Student: How does this minibinder sit on its target, an acyl carrier protein from an unclassified Streptomyces?

Target: MDSMRIDTDRATRRALIRDVAVAIFSAEPAAVEAATDFEKDLDVDSLLAVEFVVELESVLGVPLHVDQIPALMAGLDGAYDTVAETAGW

Starting design: NPSSSSSEIISRAVERQLNKLLQELYERVRNGSSLSSIEEVADEIYSLIEEYAEYVSPELRRRVERAIDFLLSRA

This is the structural model for those sequences.
């Protein structure tokens, strides 16, 4: 019961992060899933990177810091791990 | 596109410069630069938007201003 709830929460939160990346970067979901470097793989510039962080804070309710931007750009799993560490998931 | 206009060329150049200045703003905030040093870059961004206002869409201006607000709130 707890294991299934934790797995559901992770999948839901990861999907929210993916959906924000899809919307902000104007990228296909498959491209977001495949990217290991959003800046290089999806041509994310400084404005888009900041907008991504702003929207993540809004959607997830987790305060994020400017120095975390490089880690948040390291693909969907890197972004998830960074948010999870900050939020105490 | 059978032709490109000088307006489109200028608009793209302004957008590239805005992104360059936003990168500088981000780096100064991350590096813990003084508030006055950080505000100097923010002022430069606002000045660029005002000087080239007819080449900066209202949407681009809003997005840039929100990004500056976020970065300054972390300064």
């Amino acid at each position: 019961m707890d294991s299934m709830r934790i797995d559901t929460d992770r999948a839901t939160r990861r999907a929210l992060i993916r959906d924000v990346a899809v919307a902000i970067f104007s990228a296909e979901p498959a491209a977001v899933e495949a990217a290991t470097d959003f800046e290089k793989d999806l041509d994310v510039d400084s404005l888009l990177a900041v907008e991504f962080v702003v929207e993540l804070e809004s959607v997830l309710g987790v305060p994020l810091h400017v120095d975390q931007i490089p880690a948040l750009m390291a693909g969907l799993d890197g972004a998830y791990d960074t948010v999870a560490e900050t939020a105490g998931w | 596109n059978p032709s490109s206009s000088s307006s489109e060329i200028i608009s793209r150049a302004v957008e590239r410069q805005l992104n360059k200045l936003l990168q500088e703003l981000y780096e100064r905030v991350r590096n813990g630069s003084s508030l006055s040093s950080i505000e100097e870059v923010a002022d430069e961004i606002y000045s660029l938007i005002e000087e080239y206002a007819e080449y900066v869409s209202p949407e681009l201006r809003r997005r840039v201003e929100r990004a500056i607000d976020f970065l300054l709130s972390r300064a």

Tutor: It uses helices 1 and 3. On helix 1, N19 and Q23 hydrogen-bond to the target's D45–L47 stretch, L22 rests on L47, and Y26, V29 and R30 cover the area around V66. On helix 3, A67, F70 and L71 meet the target's V50, V53, V54 and V66, while R63 and R74 form salt bridges to its E51 and E57. All structures and outcomes here are computed, not measured.

Student: What happens to binding with Q23→A and F70→T?

Tutor: Predicted binding deteriorates sharply. Binder Q23 hydrogen-bonds to target S46, and F70 covers the target's V50, V53 and V54. Alanine cannot make that bond, and threonine offers much less nonpolar surface. Either loss could matter, but the design has no reliable placement from which to read new contacts.

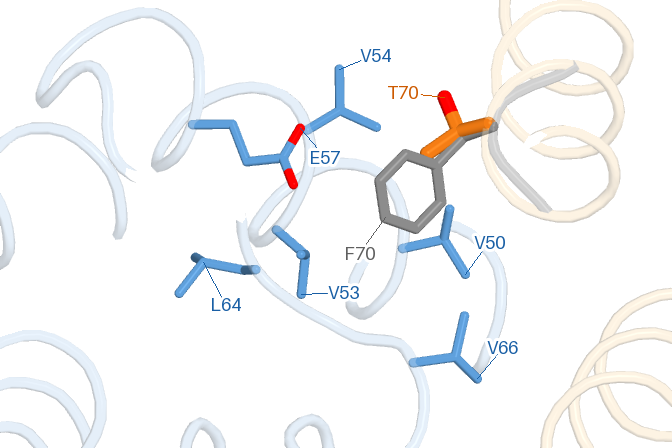
F70→T near target V50, V53 and V54, overlaid on the earlier pose, with the old side chain gray, the new one orange and target residues blue. Only one of the repeated predictions is pictured each time, with dashes for its possible hydrogen bonds; the text goes by what most predictions agree on, which may be fewer bonds.

Student: What is the expected effect of Q23→L with L60→G?

Tutor: They are expected to diminish binding greatly. Binder L23 only grazes target S46 and L47, and position 60 gives up its faint touch on L47. The binder's N19 also loses its hydrogen bonds, though it and Y26 find new packing. Lost polar bonds may be responsible, or glycine may loosen helix 3.

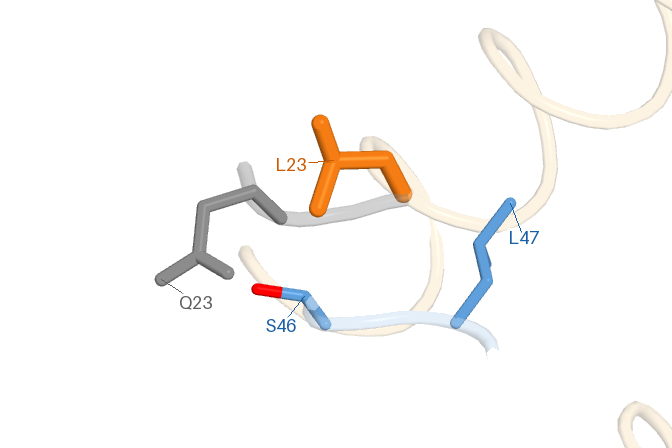
Q23→L beside target S46 and L47.

Student: What is the effect of N19→M with R63→Y?

Tutor: Negative, and strongly so, in the prediction. Methionine cannot reproduce binder N19's hydrogen bonds to target D45 and the L47 backbone, and tyrosine lacks the charge that pairs R63 with target E51. This is inference from chemistry, since the modelled complex is too uncertain to interpret.

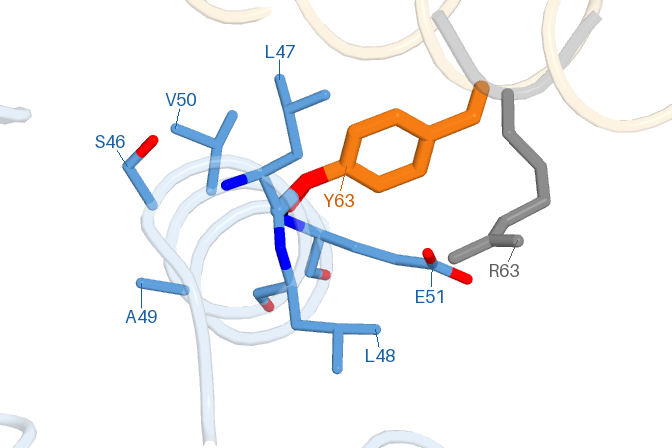
R63→Y near target L47, V50 and E51.

Student: Do R30→M and V64→F give a stronger binder, a weaker one or no change?

Tutor: A stronger binder is predicted, and this becomes the working design. Binder M30 lies against target D67 as arginine does, while F64 rests on target L47, which valine scarcely reaches. Binder L22 also gains contact with target S46. Better burial of L47 is plausible, though neither substitution can take the credit alone.

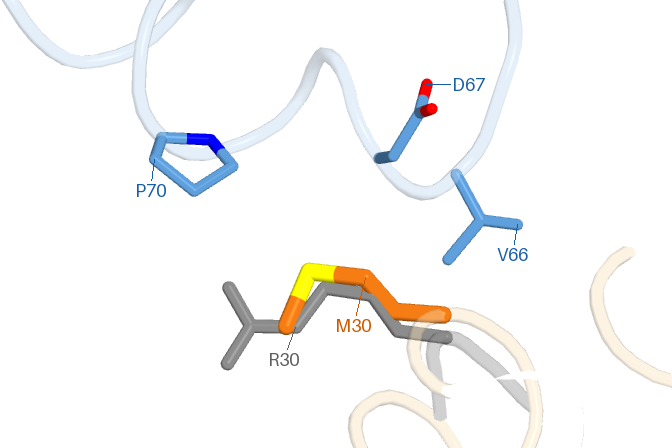
R30→M beside target V66, D67 and P70.

Student: What happens when the working design carries F70→T alone?

Tutor: Binding probably deteriorates, according to the prediction. Binder T70 still meets target V50 and V54 but no longer V53, and binder N19 loses a hydrogen bond to the target's S46 backbone. This valine patch seems to prefer a broad nonpolar ring.

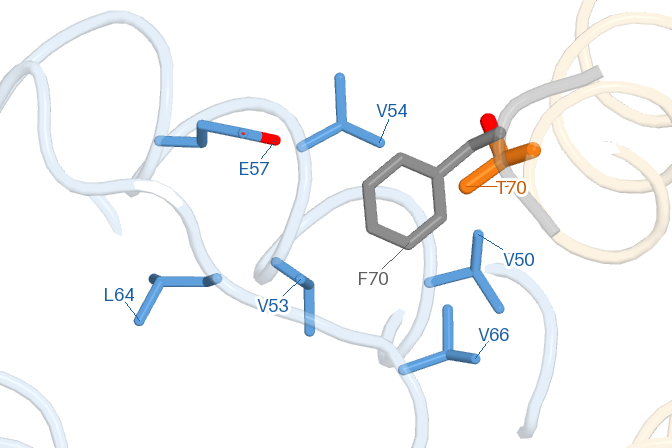
F70→T facing target V50, V53 and V54.

Student: What should I expect from I10→K with R74→K?

Tutor: They are expected to enhance binding, and both join the working design. Binder position 10 has no lasting target contact either way. Like arginine, K74 pairs with target E57, bonds to the L64 backbone and touches V66. Binder F70 trades target V50 for E57, but the contacts do not clearly explain the gain.

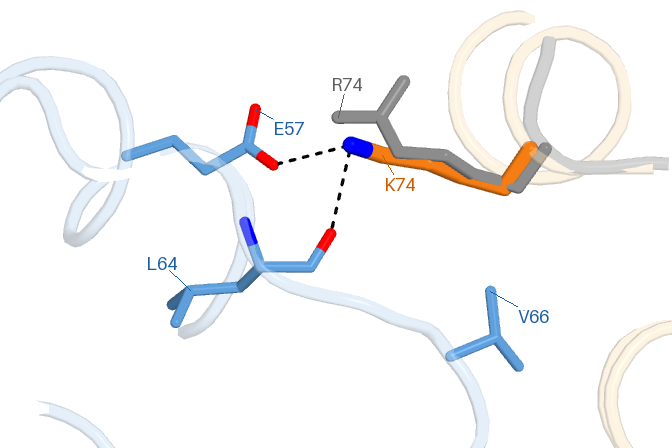
R74→K beside target E57, L64 and V66.

Student: What is the effect of Y26→I?

Tutor: Positive for predicted binding, so it is carried forward. The binder's tyrosine lies on target V66 and I69, whereas isoleucine meets V50, and binder M30 now reaches V66. A compact, branched hydrophobic side chain may fit this space better than the ring.

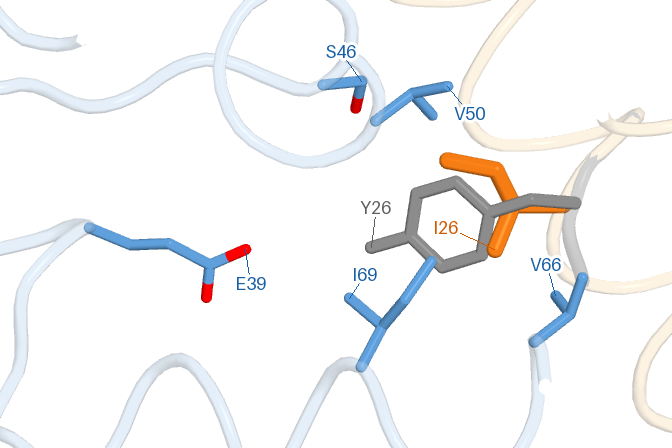
Y26→I among target S46, V50, V66 and I69.

Student: Stronger, weaker or unchanged with L22→S?

Tutor: A much weaker binder, as modelled. Binder L22 nestles against target S46 and L47, while serine just brushes S46. The binder's N19 and Q23 also lose hydrogen bonds to that stretch, suggesting that leucine's bulk helps hold its polar neighbours in place.

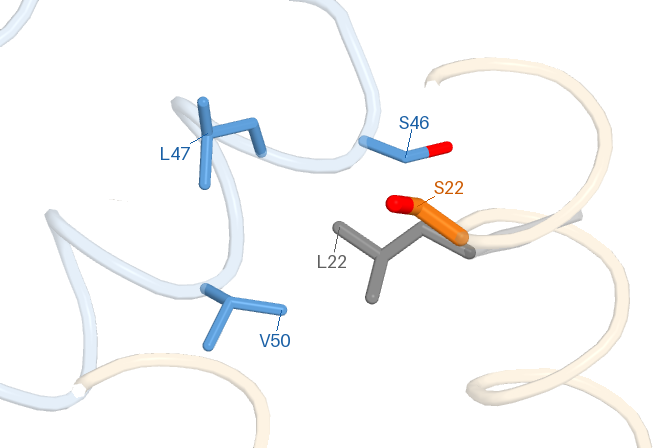
L22→S near target S46, L47 and V50.

Student: What happens with L71→M?

Tutor: Predicted binding stays about level, and the working design keeps L71. Both side chains touch target V50 and V66, so a nonpolar residue of similar size appears to serve equally well.

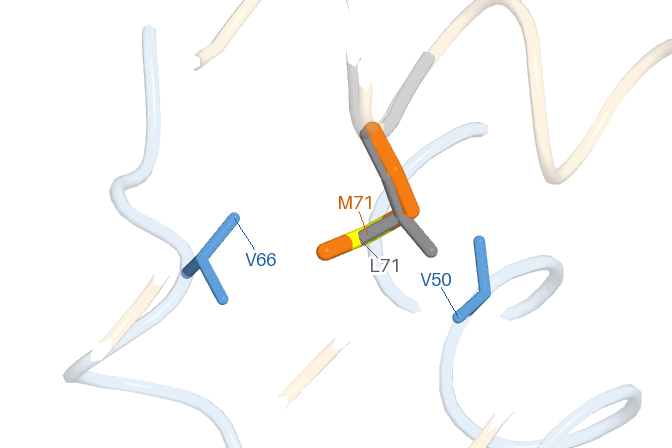
L71→M beside target V50 and V66.

Student: What is expected of R63→K together with K74→R?

Tutor: They are expected to diminish binding. Binder K63 still touches target L47 and E51 but loses the salt bridge. R74 keeps lysine's contacts, while binder F70 parts from target E57. Lysine may be too short at 63, although the return to arginine at 74 could also contribute.

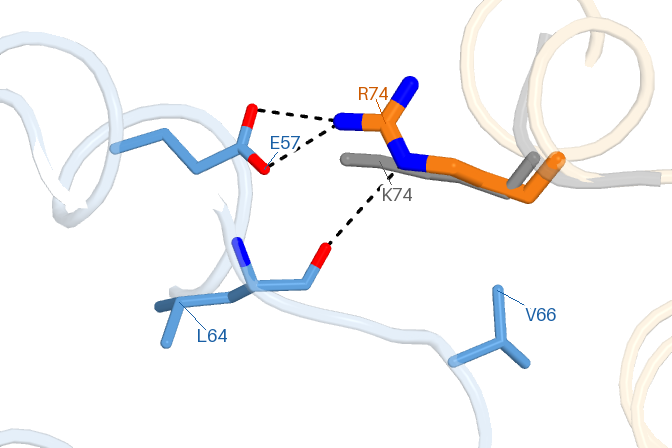
K74→R near target E57, L64 and V66.

Student: How about I26→N with V29→F?

Tutor: Negative, by prediction. Binder N26 only skims target V50 and its surroundings, while F29 stays on target V66. Losses elsewhere include the bond from binder Q23 to target S46. A polar amide may suit this nonpolar spot poorly, or the larger ring may nudge the helix away.

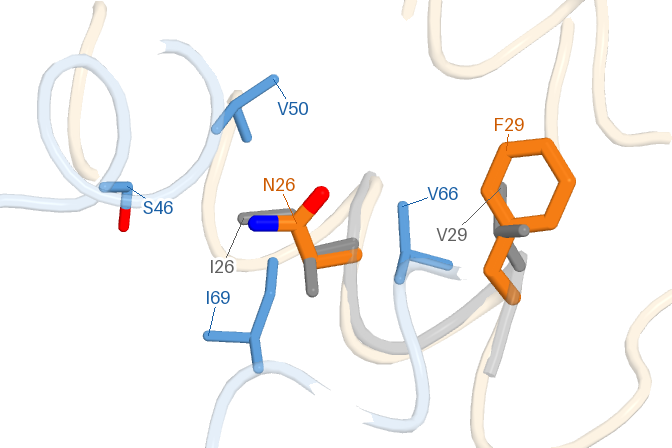
I26→N and V29→F near target S46, V50, V66 and I69.

Student: How would you sort N19→Q with R63→Y?

Tutor: As a far weaker binder in the prediction, with a shifted pose. Binder Q19 loses asparagine's hydrogen bonds and hardly reaches target L47. Y63 touches target E51 without a salt bridge, and binder R66 now meets target V54 and S58. Glutamine keeps the amide, so its extra length may matter, but so may the charge lost at 63.

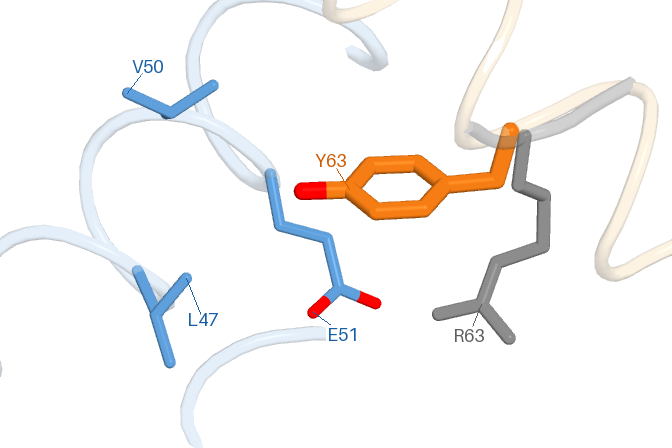
R63→Y near target L47, V50 and E51, with the old binder overlaid on the new pose.

Student: What happens with Q23→M and A67→M?

Tutor: Computed binding deteriorates severely. Binder M23 exchanges the hydrogen bond to target S46 for contact with L47, and M67 extends from target V50 to E51. Binder R66 gains a salt bridge to target E55, but N19 loses its hold on target D45. The new contacts apparently cannot replace the polar bonds, and methionine may crowd alanine's space.

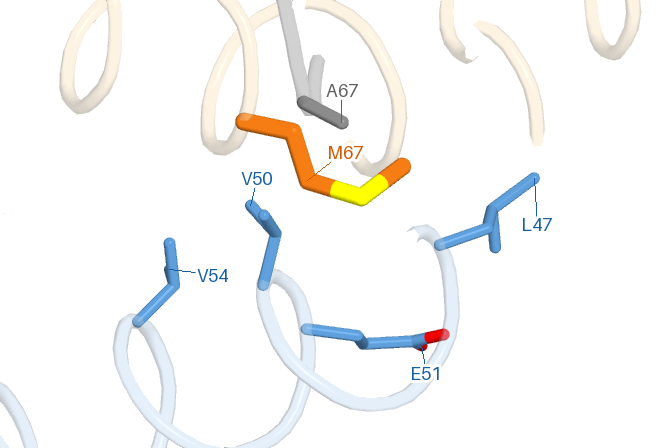
A67→M among target L47, V50, E51 and V54.

Student: What is the expected effect of L22→I with F70→L?

Tutor: The pair is expected to diminish binding. Binder I22 keeps target S46 but loses L47. L70 keeps target V53 and V54 and swaps E57 for V50. Both substitutions preserve hydrophobicity, so shape probably matters at one position or both.

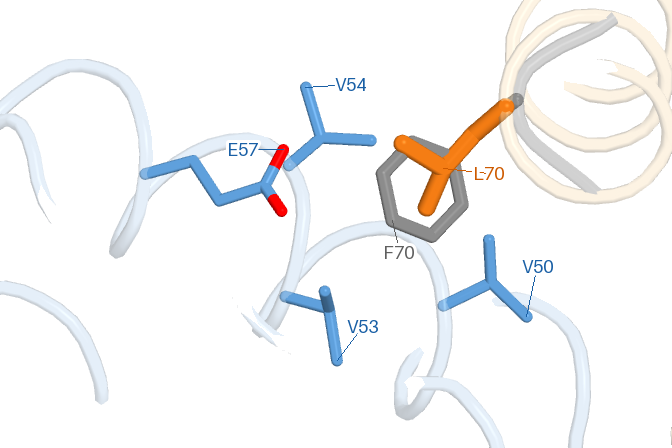
F70→L facing target V50, V53, V54 and E57.

Student: And the effect of R63→L with L71→D?

Tutor: Strongly negative, as computed, with no dependable pose. Leucine cannot keep binder R63's salt bridge to target E51, and aspartate would put a charge against target V50 and V66, where L71 sits. Burying an unpaired charge is usually costly, but the two effects cannot be separated.

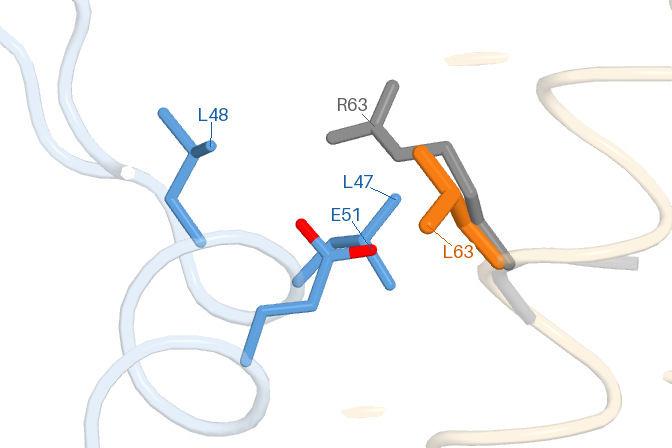
R63→L near target L47, L48 and E51, overlaid on the earlier pose.

Student: Stronger, weaker or unchanged with I26→Y and F70→T?

Tutor: A much weaker binder is predicted. Binder position 26 leaves target V50 for I69, and T70 touches target V50 and V54 but loses V53 and E57. Binder N19 also lets go of target D45, though K74 picks up target H65. This agrees with the single substitutions, which favor isoleucine at 26 and phenylalanine at 70.

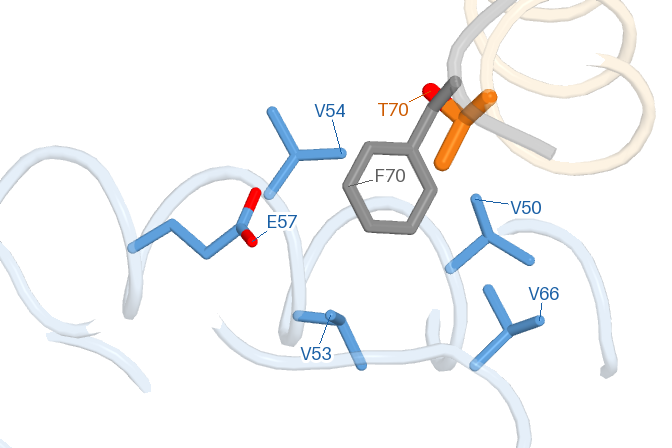
F70→T near target V50, V53, V54 and E57.

Student: What happens with M30→Q?

Tutor: Binding probably stays level, going by the prediction, so M30 remains. Methionine touches target V66, D67 and P70. Glutamine gives up P70 but hydrogen-bonds to the V66 backbone, which may be an even trade.

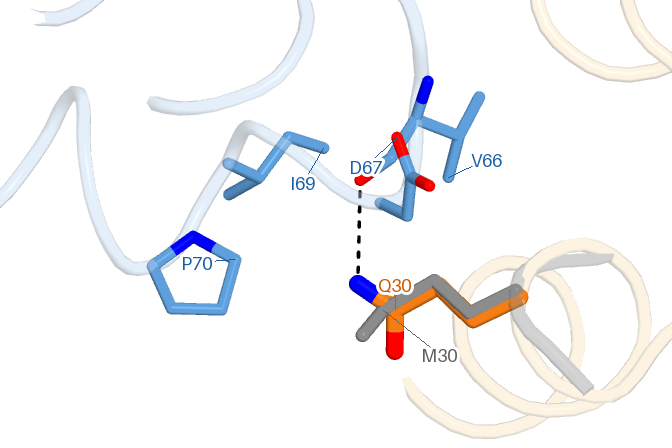
M30→Q beside target V66, D67 and P70.

Student: Which design is best overall?

Tutor: The one carrying I10→K, Y26→I, R30→M, V64→F and R74→K. It is predicted to bind far better than the start, and its interface is modelled with confidence.

Its sequence: NPSSSSSEIKSRAVERQLNKLLQELIERVMNGSSLSSIEEVADEIYSLIEEYAEYVSPELRRRFERAIDFLLSKA

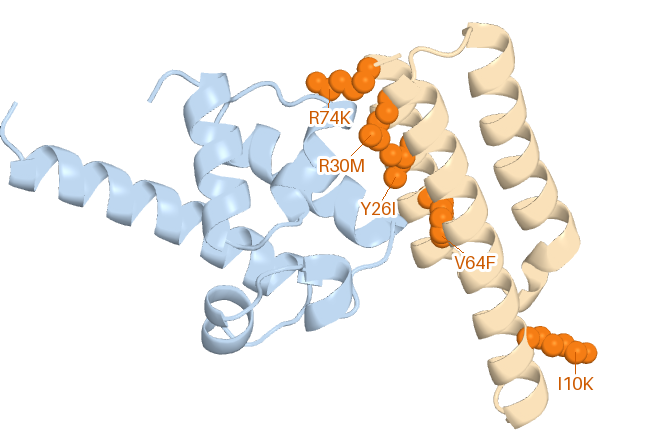
The whole final complex, with the target pale blue, the binder pale orange and side chains that differ from the start as orange spheres.

Student: So what does this target want from a binder?

Tutor: The predictions favor a nonpolar centre with polar anchors around it. At the target's D45–L47 stretch, they favor the hydrogen-bonding amides of binder N19 and Q23, supported by L22. Over the target's valines, they favor branched I26, aromatic F70, and leucine or methionine at 71. The best design also keeps a small A67, sets F64 on target L47, and pairs R63 and K74 with target E51 and E57. Binder position 30 accepts methionine or glutamine.

The evidence is clearest at binder positions 22, 26 and 70, where single substitutions argue against serine, tyrosine and threonine respectively. Paired substitutions suggest, less directly, avoiding changes to N19, Q23 or R63, added bulk at 67, and a negative charge at 71.